# Reading a minibinder's interface with a DeoR-type protein

The starting design was a 92-residue minibinder of four helices, set against an HTH deoR-type domain-containing protein from Phenylobacterium. All structures and binding effects described here were computed, not measured, and may be mistaken.

Target sequence: MPVRAVARLVGAYVLRVAEAIARIGDLWDGLILFEVFRSNTEHWSADVRGQEGTAAADMPPDAMRRPVSVGFVARRLGMSPETVRRHVLGMIERGFIVRTAGGLIVPAEALARPAVFPSLAVSAANLQRLMASLSQLGVLAVWDSVRETCPPAVDAAAAG

Starting design: MNKELMKLVEEFIDLALSDDEDEDDDEEEDEKLFELIDKILKEIRENLKKLSSPKGFFIDFFAFQTTAFYFLIALYYLLVTGRFEKYIERKS

In silico complex, binder last:
């Protein structure tokens, strides 16, 4: 029973992600976009990632992105390199990805587009909803118990 | 923060999707997976709390969203293979 319910909830979350990124393209386009940008920025320090903003001018320069290969993206996502290449070509035409001498980057201008930024806010809400549903099923017992800690004097009683 | 979550998720995915020879298995590997699930869920909770903060939201959200998505795909795999049922039983 819980296994089928969890599978259904996770599947619904995946479909909501697909809906949120529909203006980027299909689900694979969105996954490729996210993985390229994650790889581009993996080496950034907490100070750089702490920069706030939603406009292209607020983002660190594109030169700070570490390019990533099609092969690496394909391996990370469990996709064939041929499939990733096909999606990347279309994404380059639409301006979501730029090919450099060292590989693929997601430029700041692409991230600032209406197709991308609003979907990030919706995705956070979808993830929160999934976690709440999983908690309601009881699969997140550790999560729920940590949530109750407040005054130090109560901690000893809660440790039982 | 996102660096810690990504490290945990990478370790989890390697263990969950490993087809090495000792997959045959053992409760020790399951214990490692279950400990990683607990740590990852705690990190996801902490990251979600930070999303109510304006500082770093745009950049940190990309990394967080991608990492959480990888974890949830791998978790789905454990559900299909039956290993996650033991995790649920541990917590009940």
């Amino acid at each position: 029973m819980p296994v089928r319910a969890v599978a259904r909830l996770v599947g619904a979350y995946v479909l909501r992600v697909a809906e949120a990124i529909a203006r980027i393209g299909d689900l694979w386009d969105g996954l490729i976009l996210f993985e390229v940008f994650r790889s581009n920025t993996e080496h950034w320090s907490a100070d750089v990632r702490g920069q706030e903003g939603t406009a292209a001018a607020d983002m660190p320069p594109d030169a700070m992105r570490r390019p990533v290969s099609v092969g690496f993206v394909a391996r990370r996502l469990g996709m064939s390199p041929e499939t990733v290449r096909r999606h990347v070509l279309g994404m380059i035409e639409r301006g979501f990805i730029v090919r450099t001498a060292g590989g693929l980057i997601v430029p700041a201008e692409a991230l600032a587009r209406p197709a991308v930024f609003p979907s990030l806010a919706v995705s956070a809400a979808n993830l929160q909803r999934l976690m709440a549903s999983l908690s309601q099923l009881g699969v997140l017992a550790v999560w729920d118990s940590v949530r109750e800690t407040c005054p130090p004097a109560v901690d000893a009683a809660a440790a039982g | 923060m996102n660096k810690e979550l990504m490290k945990l998720v990478e370790e989890f995915i390697d263990l969950a999707l490993s087809d090495d020879e000792d997959e045959d298995d053992d409760e020790e590997e399951d214990e490692k997976l279950f400990e990683l699930i607990d740590k990852i869920l705690k990190e996801i909770r902490e990251n979600l709390k930070k999303l109510s903060s304006p500082k770093g939201f745009f950049i940190d959200f990309f990394a967080f969203q991608t990492t959480a998505f990888y974890f949830l795909i791998a978790l789905y795999y454990l559900l299909v293979t039956g290993r996650f049922e033991k995790y649920i039983e541990r917590k009940s």

The binder's third helix supplied most of the interface, laying F58, F62, F69, L72 and Y76 along a largely hydrophobic surface of the target's helices. Its second helix leaned on target L127, M131 and W143. Salt bridges joined binder E10 to target R76 and binder D60 to target R49.

Every substitution below is in the binder, and each variant was compared with the parent sequence, meaning the best design up to that point.

## 1. N2->F and F69->Y

This variant came out behind in the prediction and yielded no reliable bound structure. Binder N2 had no stable contact, whereas F69 had rested on target Y13, V14 and L31. Burying a hydroxyl there could be costly, but the two substitutions were not tested separately.

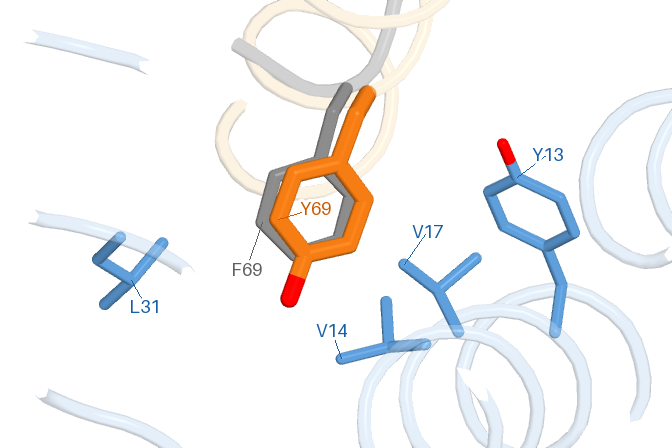
F69->Y near target Y13, V14, V17 and L31, with the old side chain gray, the new one orange and target residues blue. In every panel, a dashed line is a polar contact in that particular model; only those that persist from model to model count as bonds in the text.

## 2. R45->I

Predicted binding was essentially unchanged, and the parent sequence was retained. Arginine at this second-helix position had lain against target W143; isoleucine kept that contact and added L140. The edge of this patch seemed to accept either a branched hydrocarbon or arginine's long stem.

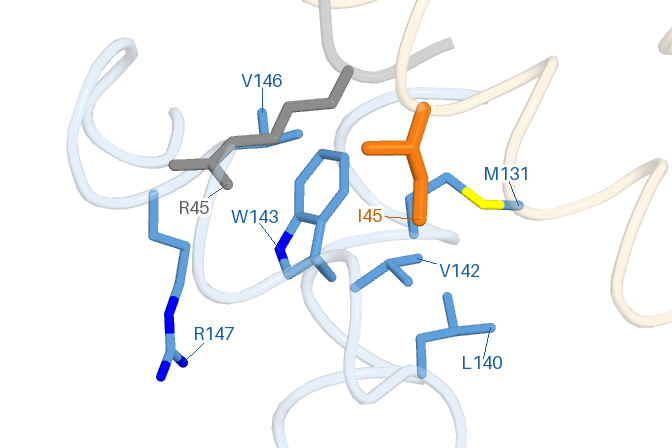
R45->I beside target L140 and W143.

## 3. I59->D and T66->I

Together these reduced predicted binding, and the complex could not be modelled with confidence. Binder I59 had nestled among target W44, R49, M59 and P60, while T66 touched target F34. One substitution added charge and the other removed a hydroxyl, leaving either as a possible cause.

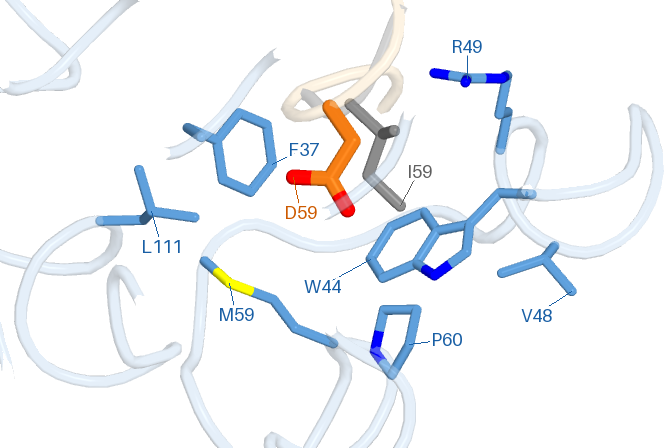
I59->D among target W44, R49, M59 and P60.

## 4. I59->E

Glutamate alone also fell behind in the prediction, again without a dependable placement. Although target R49 offered a positive charge nearby, this parent sequence may have relied on isoleucine's nonpolar contact with target W44, M59 and P60.

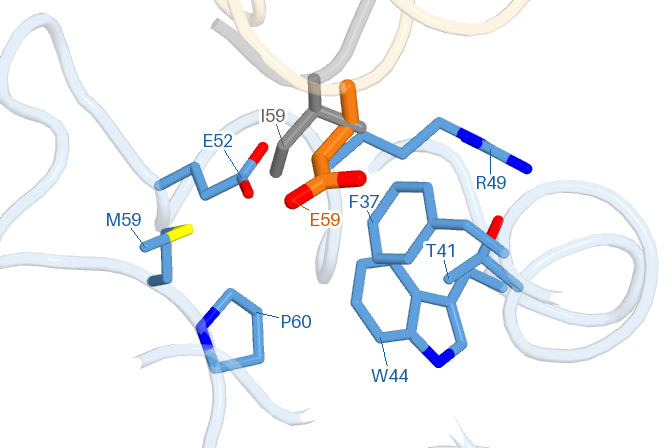
I59->E near target W44, R49, M59 and P60.

## 5. L51->V and Y76->L

The pair made no appreciable difference to predicted binding and was not kept. Binder position 51 lost a marginal contact with target A124. At position 76, leucine touched target V10 and G11 where tyrosine had touched A7 and V10, and binder F84 gained target V6. An aromatic ring appeared dispensable at 76, at least in this combination.

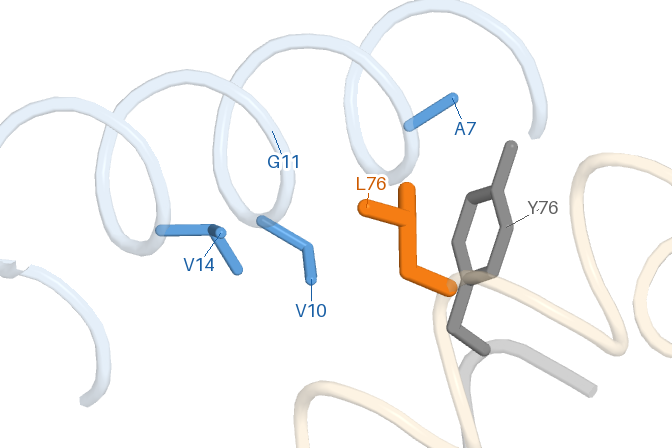
Y76->L facing target A7, V10 and G11.

## 6. L79->S

With serine here, predicted binding was reduced and no trustworthy arrangement emerged. Binder L79, late in the third helix, had covered target V3, V6 and A7. A small polar side chain probably left too much of that greasy patch uncovered.

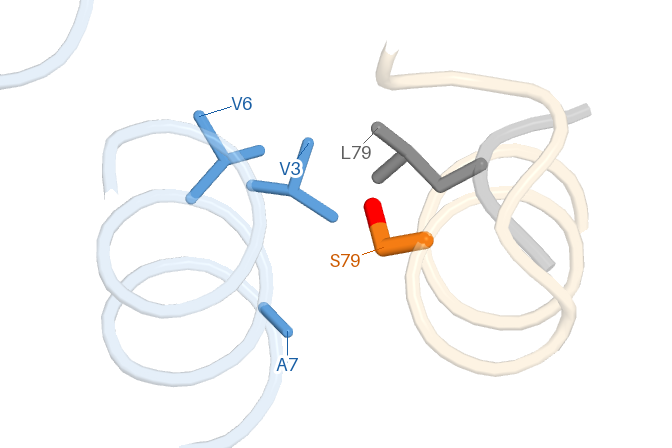
L79->S opposite target V3, V6 and A7.

## 7. L72->F

This variant came out far ahead in the prediction and became the parent sequence. Leucine had reached target Y13 and L130. Phenylalanine held both and extended to V10, L127, M131 and L134, suggesting that its broad ring filled a hydrophobic pocket between target helices that leucine had only partly occupied.

Elsewhere, binder Q65 gained a hydrogen bond to the backbone of target A124, binder I73 met target V14, and binder K3 met target E42. All subsequent variants carried F72.

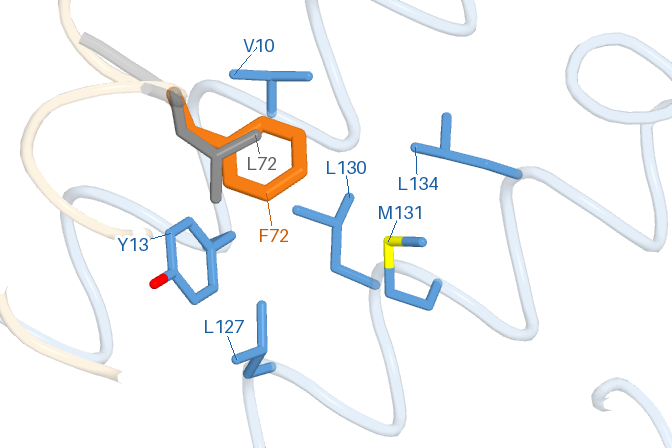
L72->F among target V10, Y13, L127, L130, M131 and L134.

## 8. F58->L

Predicted binding was reduced. At the start of the third helix, binder F58 had lain against target F117 and L120, but leucine touched G50 and E52 instead. Binder F72 also lost target M131. The ring was probably needed to reach its hydrophobic partners and secure this end of the helix.

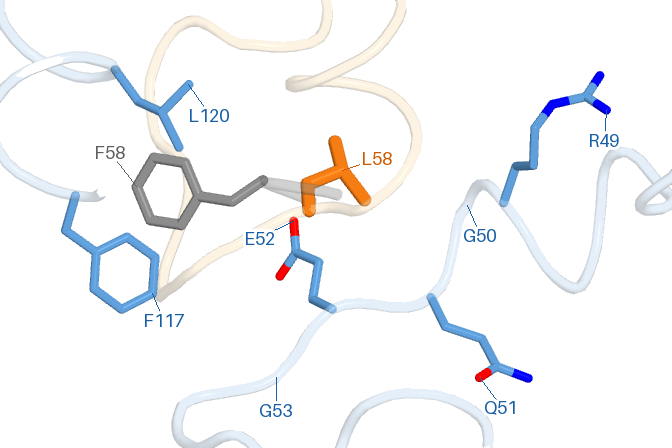
F58->L with target G50, E52, F117 and L120.

## 9. D38->W and F69->L

The prediction put this variant behind the parent sequence. Tryptophan turned binder D38's glancing contact with target W143 into fuller packing. Leucine at 69 kept target Y13, V17 and L31 but lost V14. The binder shifted as a whole, and its T66 and L79 lost target R38 and V10, respectively. Poorer filling at 69 was plausible, though the tryptophan could also have contributed.

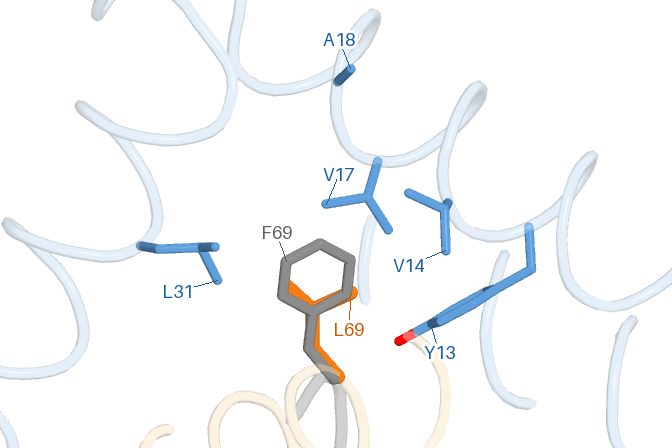
F69->L near target Y13, V14, V17 and L31.

## 10. I59->D

On its own, aspartate left predicted binding about the same, so isoleucine stayed. Binder I59 had been touching target W44 and M59. Aspartate kept W44, gave up M59 and formed a salt bridge with target R49, perhaps an even trade.

This did not establish T66->I as the cause in variant 3, because the parent sequence had since acquired F72. A firmer anchor there may have made an acid at 59 easier to tolerate.

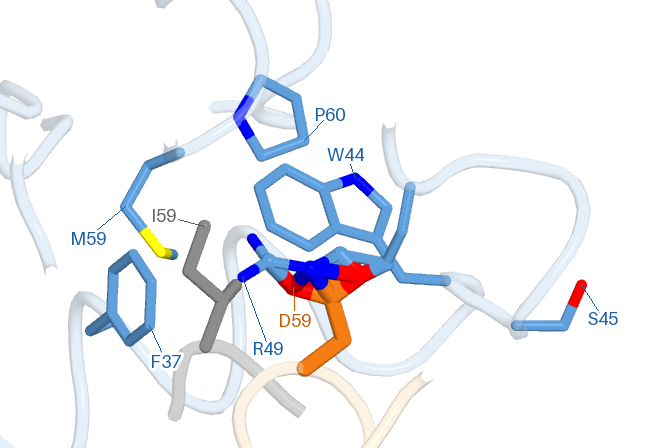
I59->D beside target W44, R49 and M59.

## 11. F61->M and I73->L

These conservative substitutions came out behind in the prediction. Methionine lost the contact binder F61 had made with target A124, and leucine only grazed target V14, where I73 had sat snugly. The hydrogen bond from binder Y70 to target E35 also disappeared. Shape apparently mattered beyond hydrophobicity, although neither substitution was isolated.

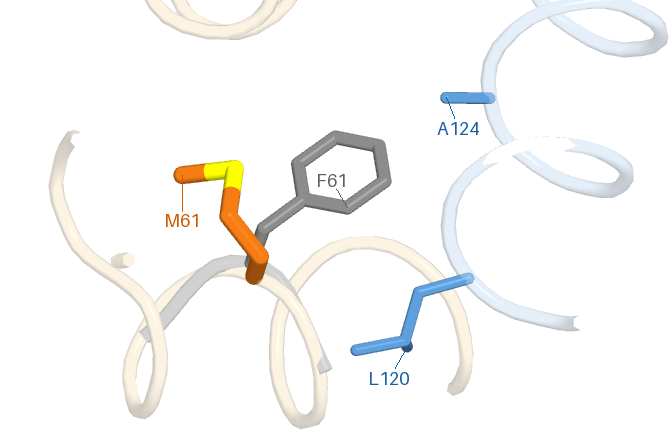
F61->M near target L120 and A124.

## 12. E10->G and R45->V

Predicted binding was reduced for this pair. Glycine removed binder E10's salt bridge and packing with target R76, which binder M6 also ceased to touch. Position 45 had only brushed target M131, S135 and L140, and valine still brushed M131. The lost bridge, together with glycine's tendency to destabilize helices, made position 10 the likelier but unproven cause.

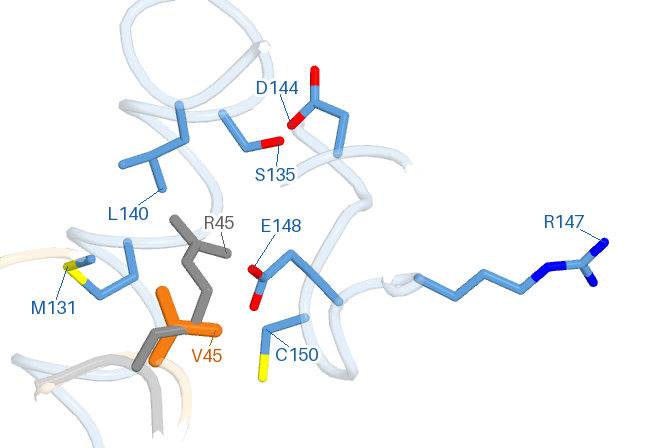
R45->V near target M131, S135 and L140.

## 13. F69->V

Valine fell far behind in the prediction. It retained target V17 and L31 but lost Y13 and V14, while binder F58 and T66 lost target F117 and R38, respectively. This single substitution supported what the paired changes at 69 had hinted: the site seemed to favor a full-sized, wholly nonpolar ring.

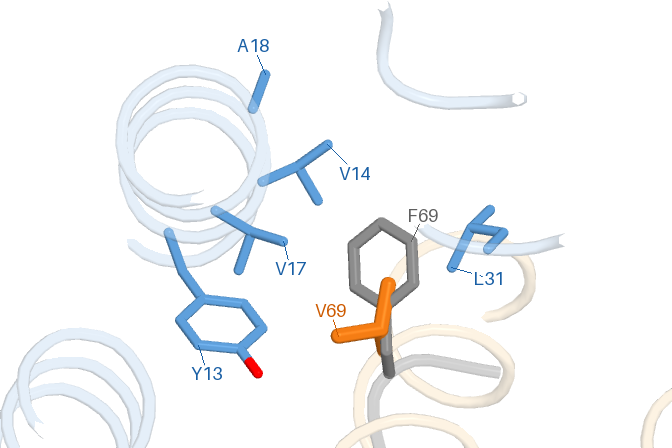
F69->V facing target Y13, V14, V17 and L31.

## 14. A63->V

Predicted binding was greatly reduced. Valine touched target R38 just as alanine had, but binder K3, M6 and T66 lost target E42, R76 and R38, respectively. A new backbone hydrogen bond between binder D60 and target R49 did not compensate. Position 63 may have been too tight for anything bulkier, so that added volume disturbed the surrounding contacts.

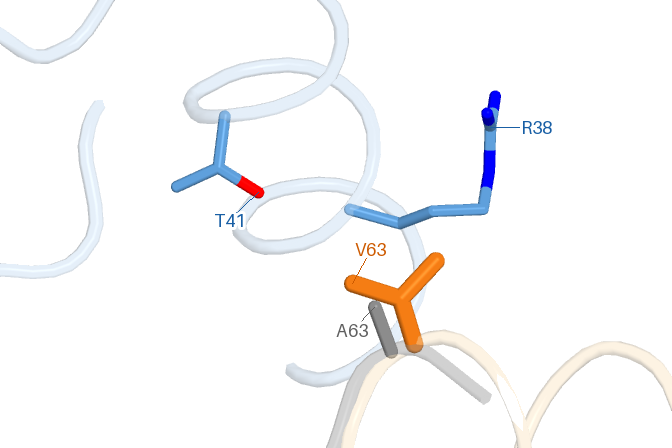
A63->V beside target R38 and T41.

## 15. L41->F and A63->K

This combination also landed far behind in the prediction. Phenylalanine kept binder L41's contacts with target M131, L140 and W143 and added L134. Lysine at 63 left target R38 and hydrogen-bonded to target T41, bringing its positive charge near target R49.

Binder K3, M6 and T66 lost the same partners as with A63->V. That pattern suggested crowding at 63 again, possibly with charge repulsion, but the separate effect of L41->F remained unknown.

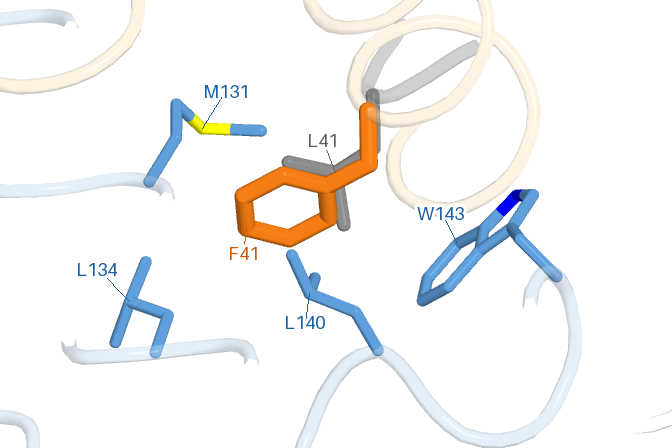
L41->F among target M131, L134, L140 and W143.

## 16. I59->Y

Tyrosine sharply reduced predicted binding. It kept target W44 and reached F37, R49 and P60, but lost target M59, while binder K3 and Y70 lost target E42 and R76, respectively. The local contacts alone did not explain so large a drop. Since compact aspartate had been tolerated in this parent sequence, the ring may have been too bulky.

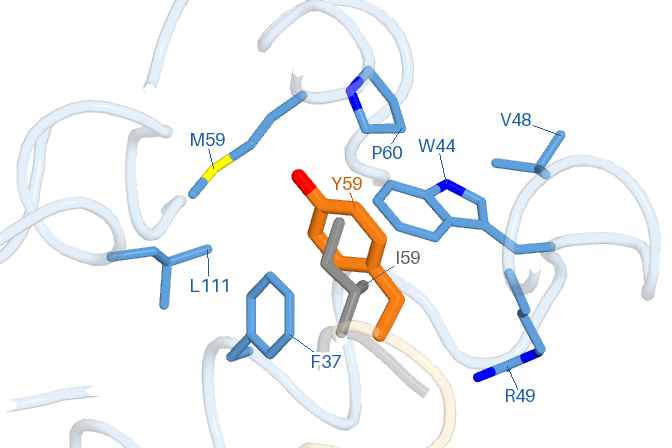
I59->Y among target F37, W44, R49, M59 and P60.

## 17. I37->A and L75->M

Predicted binding was improved, and both substitutions were kept. Binder position 37 had no lasting target contact before or after. Methionine at 75 just grazed target V6, where leucine had made no consistent contact, and binder F61 gained target L120. These small changes did not clearly explain the gain. Adjusted packing within the binder was one possibility, and neither substitution could be credited alone.

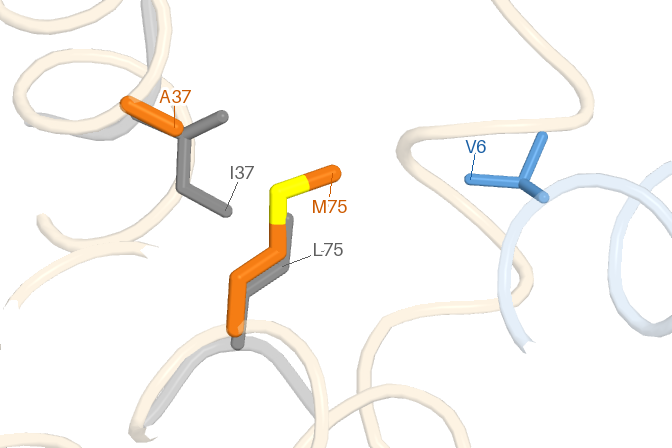
L75->M and I37->A, with target V6.

## The resulting design

The best design carried I37->A, L72->F and L75->M. It came out far ahead of the start in predicted binding, with a confidently modelled interface.

Final design: MNKELMKLVEEFIDLALSDDEDEDDDEEEDEKLFELADKILKEIRENLKKLSSPKGFFIDFFAFQTTAFYFFIAMYYLLVTGRFEKYIERKS

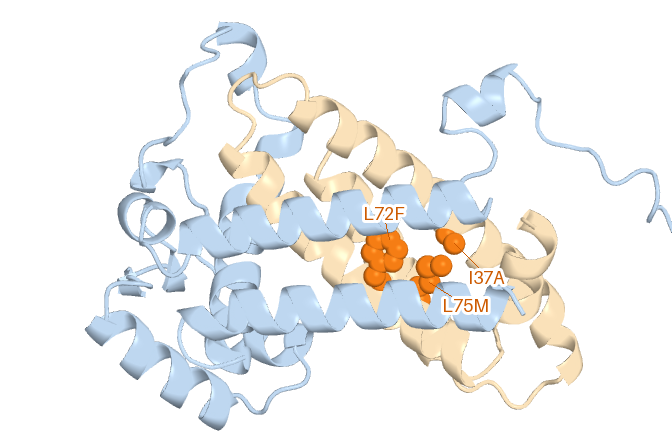
The whole final complex, with the target pale blue, the binder pale orange and side chains that differ from the start as orange spheres.

## What this target wants from a binder

The predictions favored a helix presenting well-fitted hydrophobic side chains. The clearest preferences were for phenylalanine at binder 72, between target V10, Y13 and the L127 to L134 stretch; at 69, against target Y13, V14, V17 and L31; and at 58, against target F117 and L120. Leucine was favored over serine at 79, over target V6 and A7. Binder F62 and L48 also packed extensively but were never varied.

Paired substitutions gave weaker support for keeping binder F61, I73 and the salt bridge from E10 to target R76. Binder positions 45 and 76 appeared more forgiving, and A37 with M75 was favored as a pair.

The predictions disfavored shrinking the aromatic anchors, enlarging binder A63 beside target R38, or placing tyrosine at 59, where compact side chains did best. Extra bulk helped most where a hydrophobic pocket seemed to have room for it, and new local contacts were no assurance of better predicted binding when others were lost across the interface.